Engineer: The target is a DUF2190 family protein from Azospirillum, possibly a single domain of it: MKGLLLATDDMGRCLDVIGVSDSRHTLVMAPGQGKTLPVPAGATMMLVNATANVWVQYDGPAAVPVVDDLGGGAPELNPGPRFIKGIAAIGISAAQACEVGVTFYRGGSL

The starting design is an 81-residue minibinder: SMSLEALIDALDSGKISLKEFARELRRMMQAYKRTGEKPSEEELERALKKAEAYLARNGGEVLIRSNVNSHIEFIKMKLAQ

Predicted complex (target, then binder):
């Protein structure tokens, strides 16, 4: 389990806001469709937004859950901003048709 | 320990439910990540053909599509590497 880290400014204060990135990608999802998005070189943070609920997996396929999964590492529902250093691909699936926006950022210590 | 092809066959024949399929597939993926051992390209190609055929017959159901199609897309990505 990886510890949670917060972004800080040059003074060590936590920031509530992140900037705009031109590494913005869109996916159009049919119901139950799975897609895999490669992580761009140098990306260290990801933001995902969708017009319906999405399930996201890291370095693997995402699927809409049909069974309890208590072992850890299950797909994540509607993730917030995530540090993704060391992740090569993002799996995405949705139960409903939707549009997904994925934004990548580079830099930062973690 | 069941191969991916055998797991798809079991789902298609009705020997296992979608719930059982999803559980076993999750175990297989976790084992792959833990050990680094992967099926051969021939095994993946056979499994892919069967999964696509199954999905063509049964993919109208959203949960079936999600749980089968997502793994098809991952397999296709791995075969392209």
């Amino acid at each position: 389990m990886k510890g949670l880290l917060l972004a800080t400014d040059d003074m060590g204060r936590c920031l509530d806001v992140i900037g705009v990135s031109d590494s913005r990608h869109t996916l159009v999802m049919a119901p139950g469709q799975g897609k895999t998005l490669p992580v761009p070189a140098g990306a260290t943070m990801m933001l995902v937004n969708a017009t319906a609920n999405v399930w996201v997996q890291y370095d693997g396929p995402a699927a809409v859950p049909v069974v309890d999964d208590l072992g850890g590492g299950a797909p994540e529902l509607n993730p917030g901003p995530r540090f993704i250093k060391g992740i090569a691909a993002i799996g995405i699936s949705a139960a409903q048709a939707c549009e997904v926006g994925v934004t990548f950022y580079r830099g930062g210590s973690l | 320990s069941m191969s991916l092809e055998a797991l798809i066959d079991a789902l298609d024949s009705g020997k296992i439910s979608l719930k059982e399929f999803a559980r076993e597939l999750r175990r297989m993926m976790q084992a792959y990540k833990r050990t680094g051992e992967k099926p051969s390209e021939e095994e993946l190609e056979r499994a892919l053909k069967k999964a696509e055929a199954y999905l063509a017959r049964n993919g109208g159901e959203v949960l079936i599509r999600s749980n089968v199609n997502s793994h098809i897309e991952f397999i296709k990505m791995k075969l392209a590497q």

How does it sit?

Analyst: Binder helix 4, including V62 through M77, lies across the target's P31–T36 and G60–V66 stretches, often hydrogen bonding to backbone. Helix 2 meets target V66 and V67, and its R26 forms a salt bridge with target D69. All structures and binding effects here are computed predictions, not experimental findings.

Engineer: The first round is M29F/V62S. Binder M29 touches target P61, and V62 touches target P31 and A95. Does the pair gain affinity?

Analyst: No, predicted affinity falls, and no reliable pose emerges. Serine may give up useful nonpolar contact, or phenylalanine may crowd the proline.

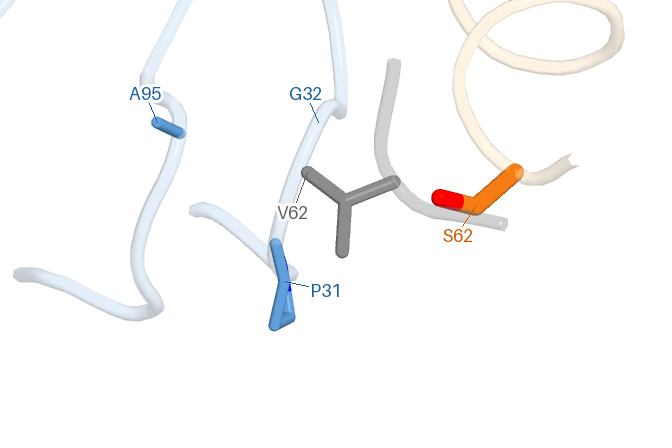
V62S beside target P31, G32 and A95, with the old side chain gray, the new one orange and target residues blue. Dashes in these pictures mark polar contacts in a single prediction; the text follows the consensus of the predictions, so the two can differ.

Engineer: Binder L18 rests on target V66. How does L18F change affinity?

Analyst: Probably lowers it, and the pose is uncertain. A rigid ring may fit that valine less well than leucine does.

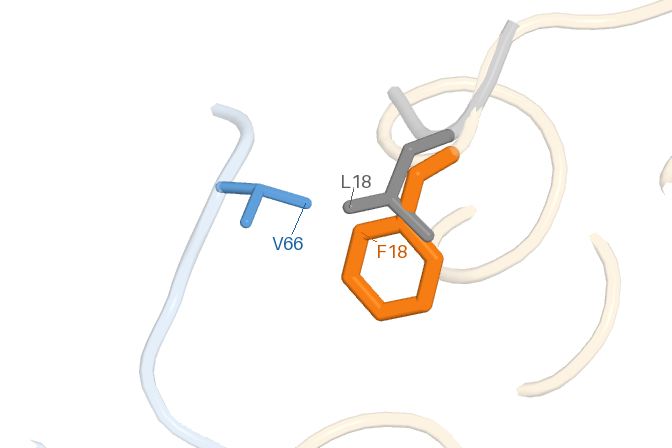
L18F overlaid on the parent's pose, beside target V66.

Engineer: K19Y replaces a helix 2 lysine lying against target V67. Tighter, looser or the same?

Analyst: Looser, by prediction, without a dependable pose. The lysine's flexibility may matter there.

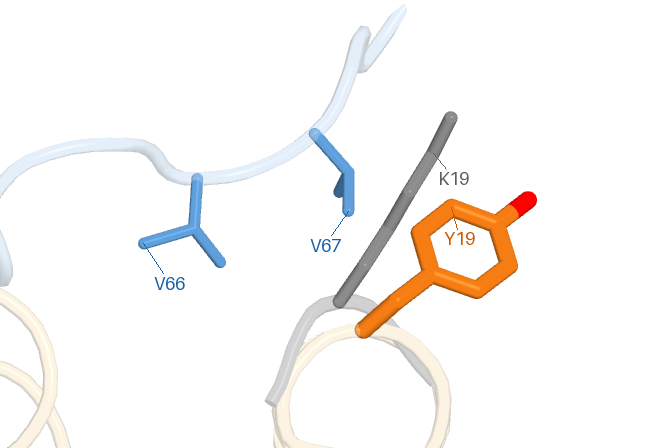
K19Y with target V66 and V67.

Engineer: In K33T/M77W, binder K33 hydrogen bonds to target Y58's backbone, and M77 touches target T36 and A89. Is this a gain?

Analyst: Yes, modelled affinity improves, making this the parent. T33 has no lasting contact, while W77 adds target A88. The broad indole plausibly covers that patch better, though neither substitution is isolated.

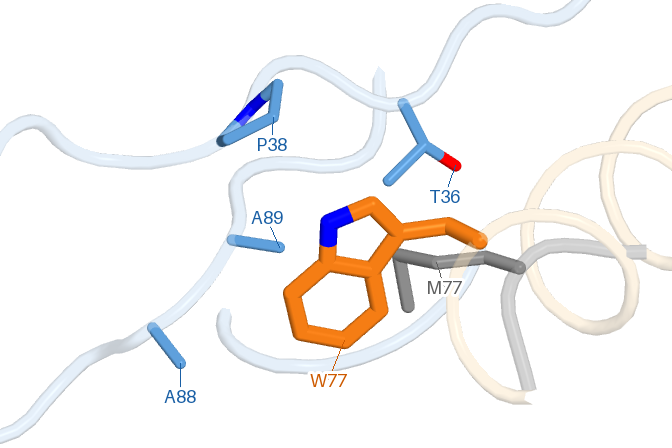
M77W with target T36, P38, A88 and A89.

Engineer: Binder S66 sits against target G32 and V64, hydrogen bonding to both backbones and to target S93. What does S66N do to affinity?

Analyst: Probably lowers it sharply, with no trustworthy pose. The space seems too tight for more than serine.

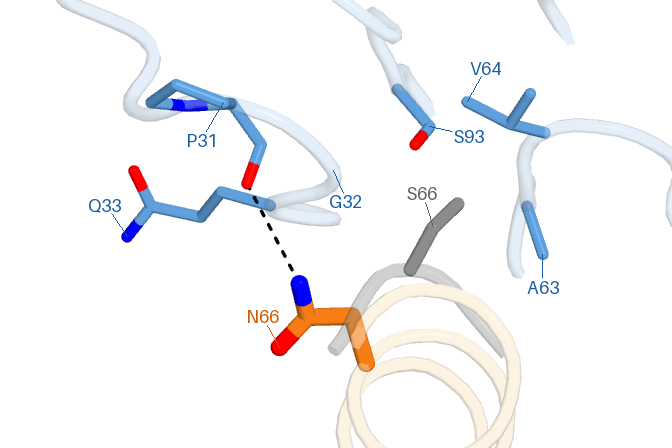
S66N amid target G32, V64 and S93.

Engineer: Next is R23F/E73D. Binder R23 grazes target V67 and D68, and E73 lies on target G34. Your verdict?

Analyst: Predicted looser. F23 finds no stable contact, although D73 adds target K35 and hydrogen bonds to target T36. Those new contacts don't explain the loss.

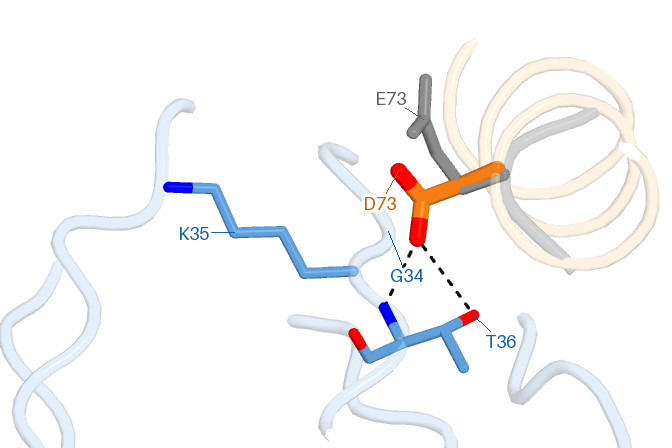
E73D beside target G34, K35 and T36.

Engineer: R65Q/S66M changes that serine plus binder R65, which touches target G32 and bonds to target P31's backbone. Does affinity rise?

Analyst: No, computed affinity drops steeply and the pose is unreliable. Crowding at binder position 66 would fit again, but R65Q may contribute.

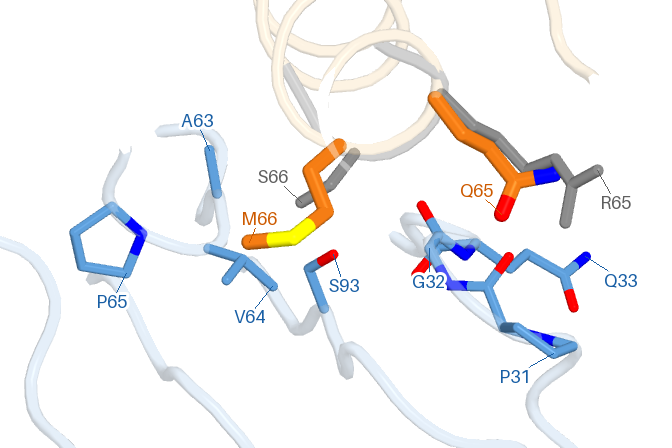
R65Q/S66M overlaid on the parent's pose, near target P31, G32, V64 and S93.

Engineer: Binder N69 hydrogen bonds to target G34's backbone. How does N69F affect affinity?

Analyst: Probably reduces it. Phenylalanine makes no persistent contact, and its ring cannot supply that bond, a likely reason.

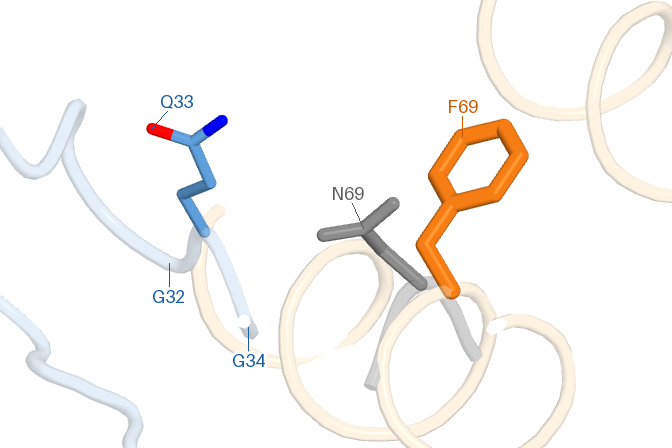
N69F near target G32, Q33 and G34.

Engineer: N67H/N69S changes the same asparagine and binder N67, which touches target V66 and bonds to target V64's backbone. Tighter, looser or the same?

Analyst: Much tighter in the prediction, so this becomes the parent. Both backbone bonds survive, and H67 adds target A63. Binder R65, E73 and W77 gain target Q33, K35 and P38 respectively, while L18 loses target V66. The pair may seat helix 4 more snugly, though the credit can't be divided.

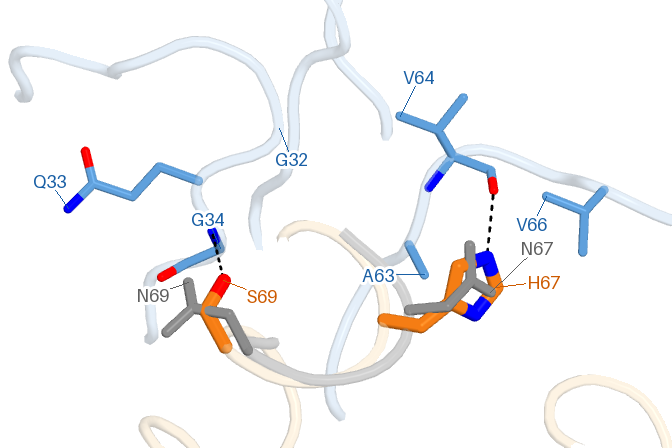
N67H/N69S with target G34, A63, V64 and V66.

Engineer: For R23F/F74N, binder R23 now touches target V67, while F74 covers target D59, G60 and P61 and has a backbone hydrogen bond to target T36. Any gain?

Analyst: No, predicted affinity decreases. F23 loses its contact, N74 keeps only target P61, and binder R65 leaves target Q33. Losing the ring's coverage may be part of the cost.

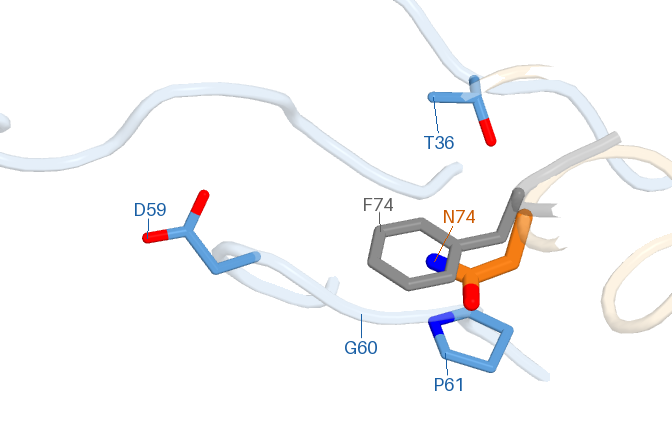
F74N with target T36, D59, G60 and P61.

Engineer: Binder H71 leans on target P61. How does H71E change affinity?

Analyst: Probably raises it, and it is the new parent. Yet E71 only brushes the proline and binder K19 loses target V67, so the contacts don't account for the improvement.

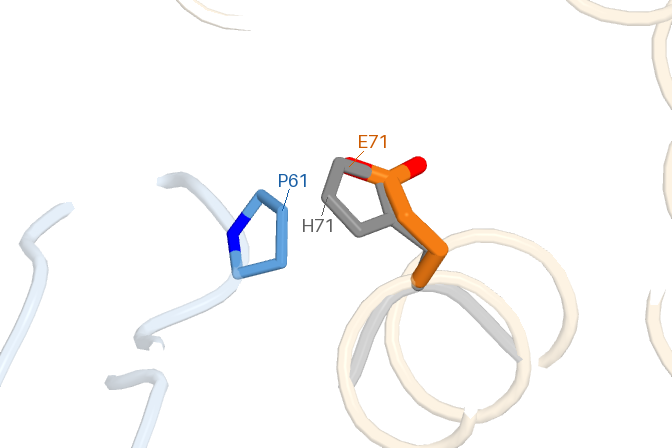
H71E beside target P61.

Engineer: L63I/E71D shortens that glutamate and changes binder L63, which lies on target V64 and V66. Your verdict?

Analyst: Far looser, as modelled. Both positions keep their contacts, and binder K19 and M29 regain target V67 and P61, leaving the loss unexplained. Isoleucine and aspartate both favor helices less than the residues they replace, which might matter.

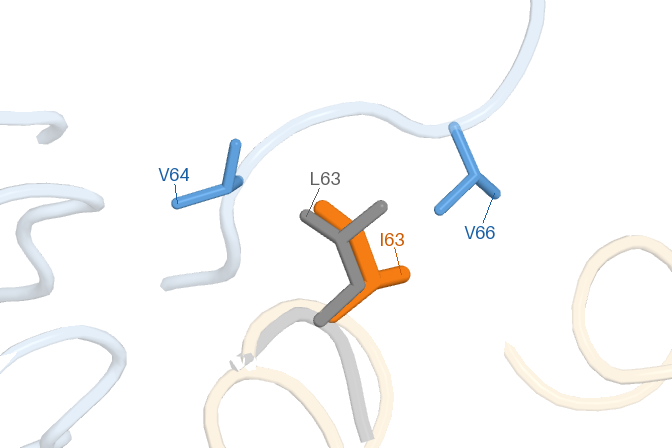
L63I against target V64 and V66.

Engineer: Binder E73 now touches target K35. Is E73D alone a gain-of-affinity substitution?

Analyst: No, predicted affinity is about unchanged, so E73 stays. Aspartate keeps that contact and adds a bond to target T36's backbone. This hints that R23F caused their earlier joint loss, albeit on a different parent.

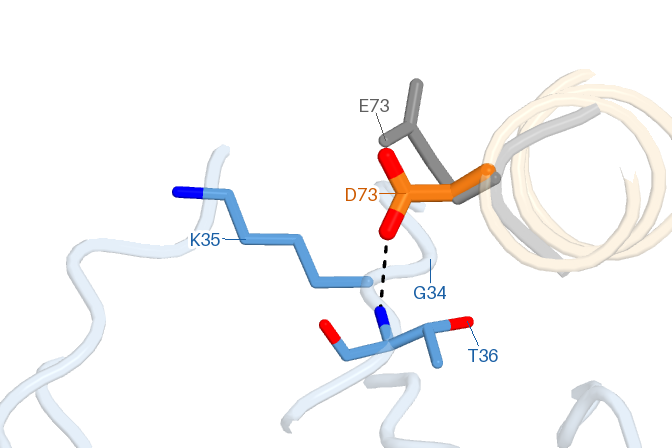
E73D with target G34, K35 and T36.

Engineer: In H67F/F74L, binder H67 touches target A63 and V66 and bonds to target V64's backbone, while F74 covers target D59–P61. What happens to affinity?

Analyst: It probably plunges, and no credible pose remains. Phenylalanine lacks histidine's hydrogen-bonding nitrogens, and leucine lacks a flat ring; either could matter.

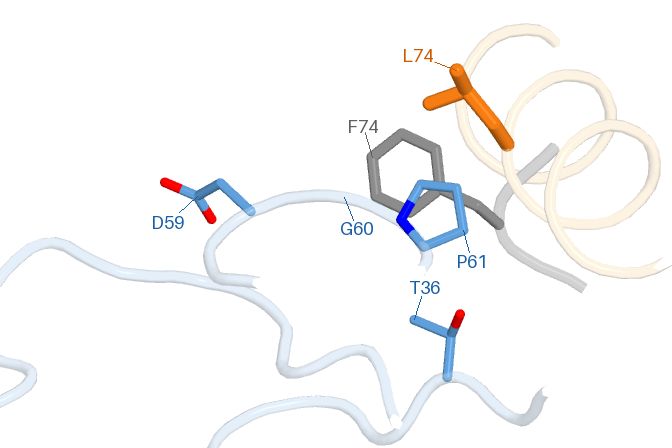
F74L near target T36, D59, G60 and P61.

Engineer: E73T replaces the binder glutamate against target K35. Tighter, looser or the same?

Analyst: Predicted much looser. T73 touches target P61 instead, as does binder M29, and binder S69, S70 and F74 lose hydrogen bonds to target G34, A62 and T36. An acid near the lysine may keep the helix aligned, which would fit aspartate being tolerated.

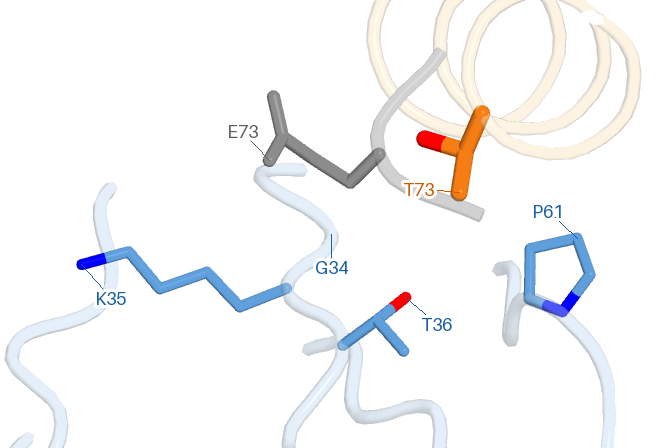
E73T with target G34, K35, T36 and P61.

Engineer: In T33R/E73D, binder T33 has no lasting contact and E73 touches target K35. Does affinity improve?

Analyst: No, computed affinity barely moves, so the parent stands. R33 and D73 bond to the backbones of target Y58 and T36, and binder R23 touches target V67. The added bonds may merely replace bonds to water.

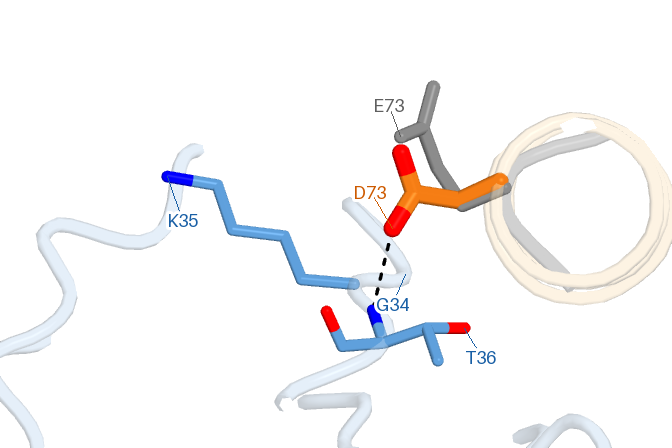
E73D alongside target G34, K35 and T36.

Engineer: T33R/V68I changes binder residues that lack stable target contacts. How does affinity respond?

Analyst: Probably stays about the same, and neither is kept. Both new side chains also stay off the target, which presumably explains it.

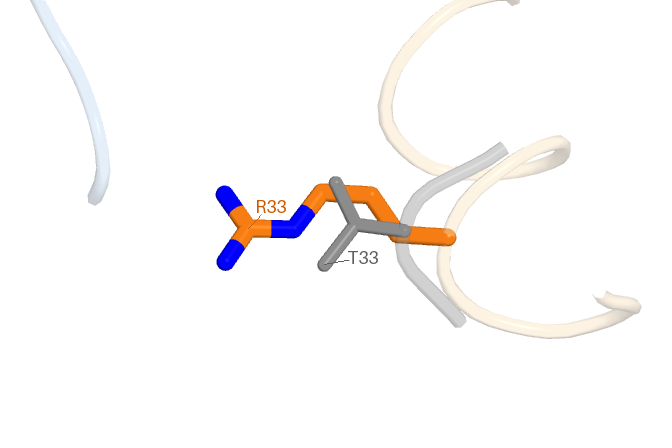
T33R, with no target residue near enough to draw.

Engineer: For A22R/F74W, binder A22 grazes target V66 and V67, and F74 covers target D59–P61. Your verdict?

Analyst: Much looser, by prediction. W74 adds packing on target T36 and A89, but R22 only skims target A63. Binder K19 loses target V66, and R26 loses its salt bridge to target D69 and its bond to target G72. Either larger residue could be displacing helix 2.

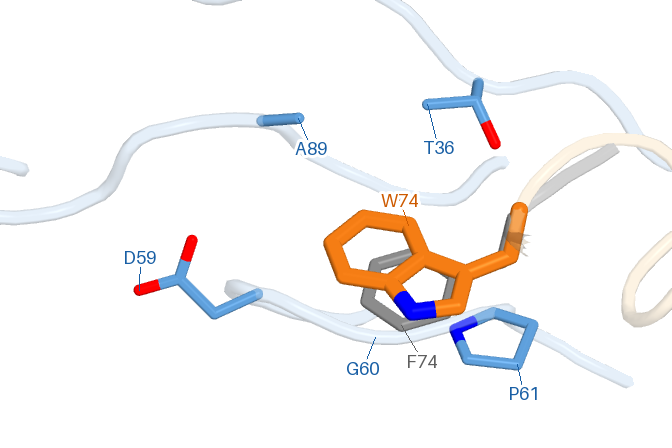
F74W with target T36, D59, G60, P61 and A89.

Engineer: Which design is best overall?

Analyst: The one carrying K33T/N67H/N69S/H71E/M77W, with a confidently modelled interface and far better predicted binding than the start: SMSLEALIDALDSGKISLKEFARELRRMMQAYTRTGEKPSEEELERALKKAEAYLARNGGEVLIRSHVSSEIEFIKWKLAQ

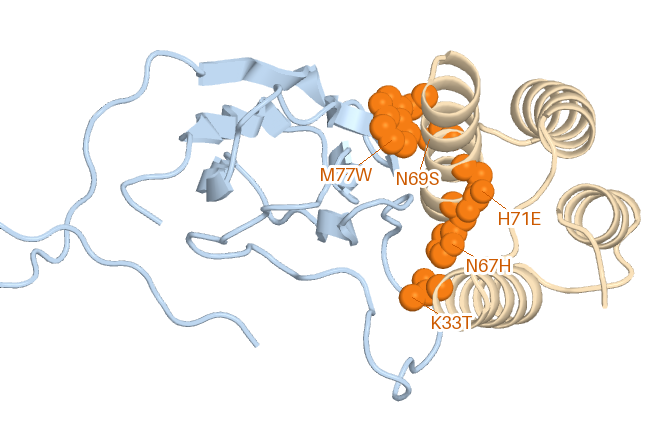
The final complex, with the target pale blue, the binder pale orange and side chains differing from the start as orange spheres.

Engineer: What does this target want from a binder?

Analyst: The predictions favor a helix that reaches the target's exposed backbone with compact polar side chains: binder S66 at target G32 and V64, H67 at V64, S69 at G34 and S70 at A62. Around them go nonpolar residues, with binder V62 on target P31 and A95, L63 on V64 and V66, F74 over D59–P61, and W77 across T36, P38, A88 and A89. Several of these preferences rest on paired substitutions, and S70 is untested.

They also favor an acid at binder position 73 beside target K35 and, for unclear reasons, glutamate at 71. On helix 2, the best design keeps L18 and K19 on target V66 and R26 paired with target D69. They disfavor enlarging binder S66, threonine at 73, and the aromatics tried at 18, 19 and 69, and every pair replacing R23 or F74 fares worse. Extra contacts alone do not reliably improve predicted binding.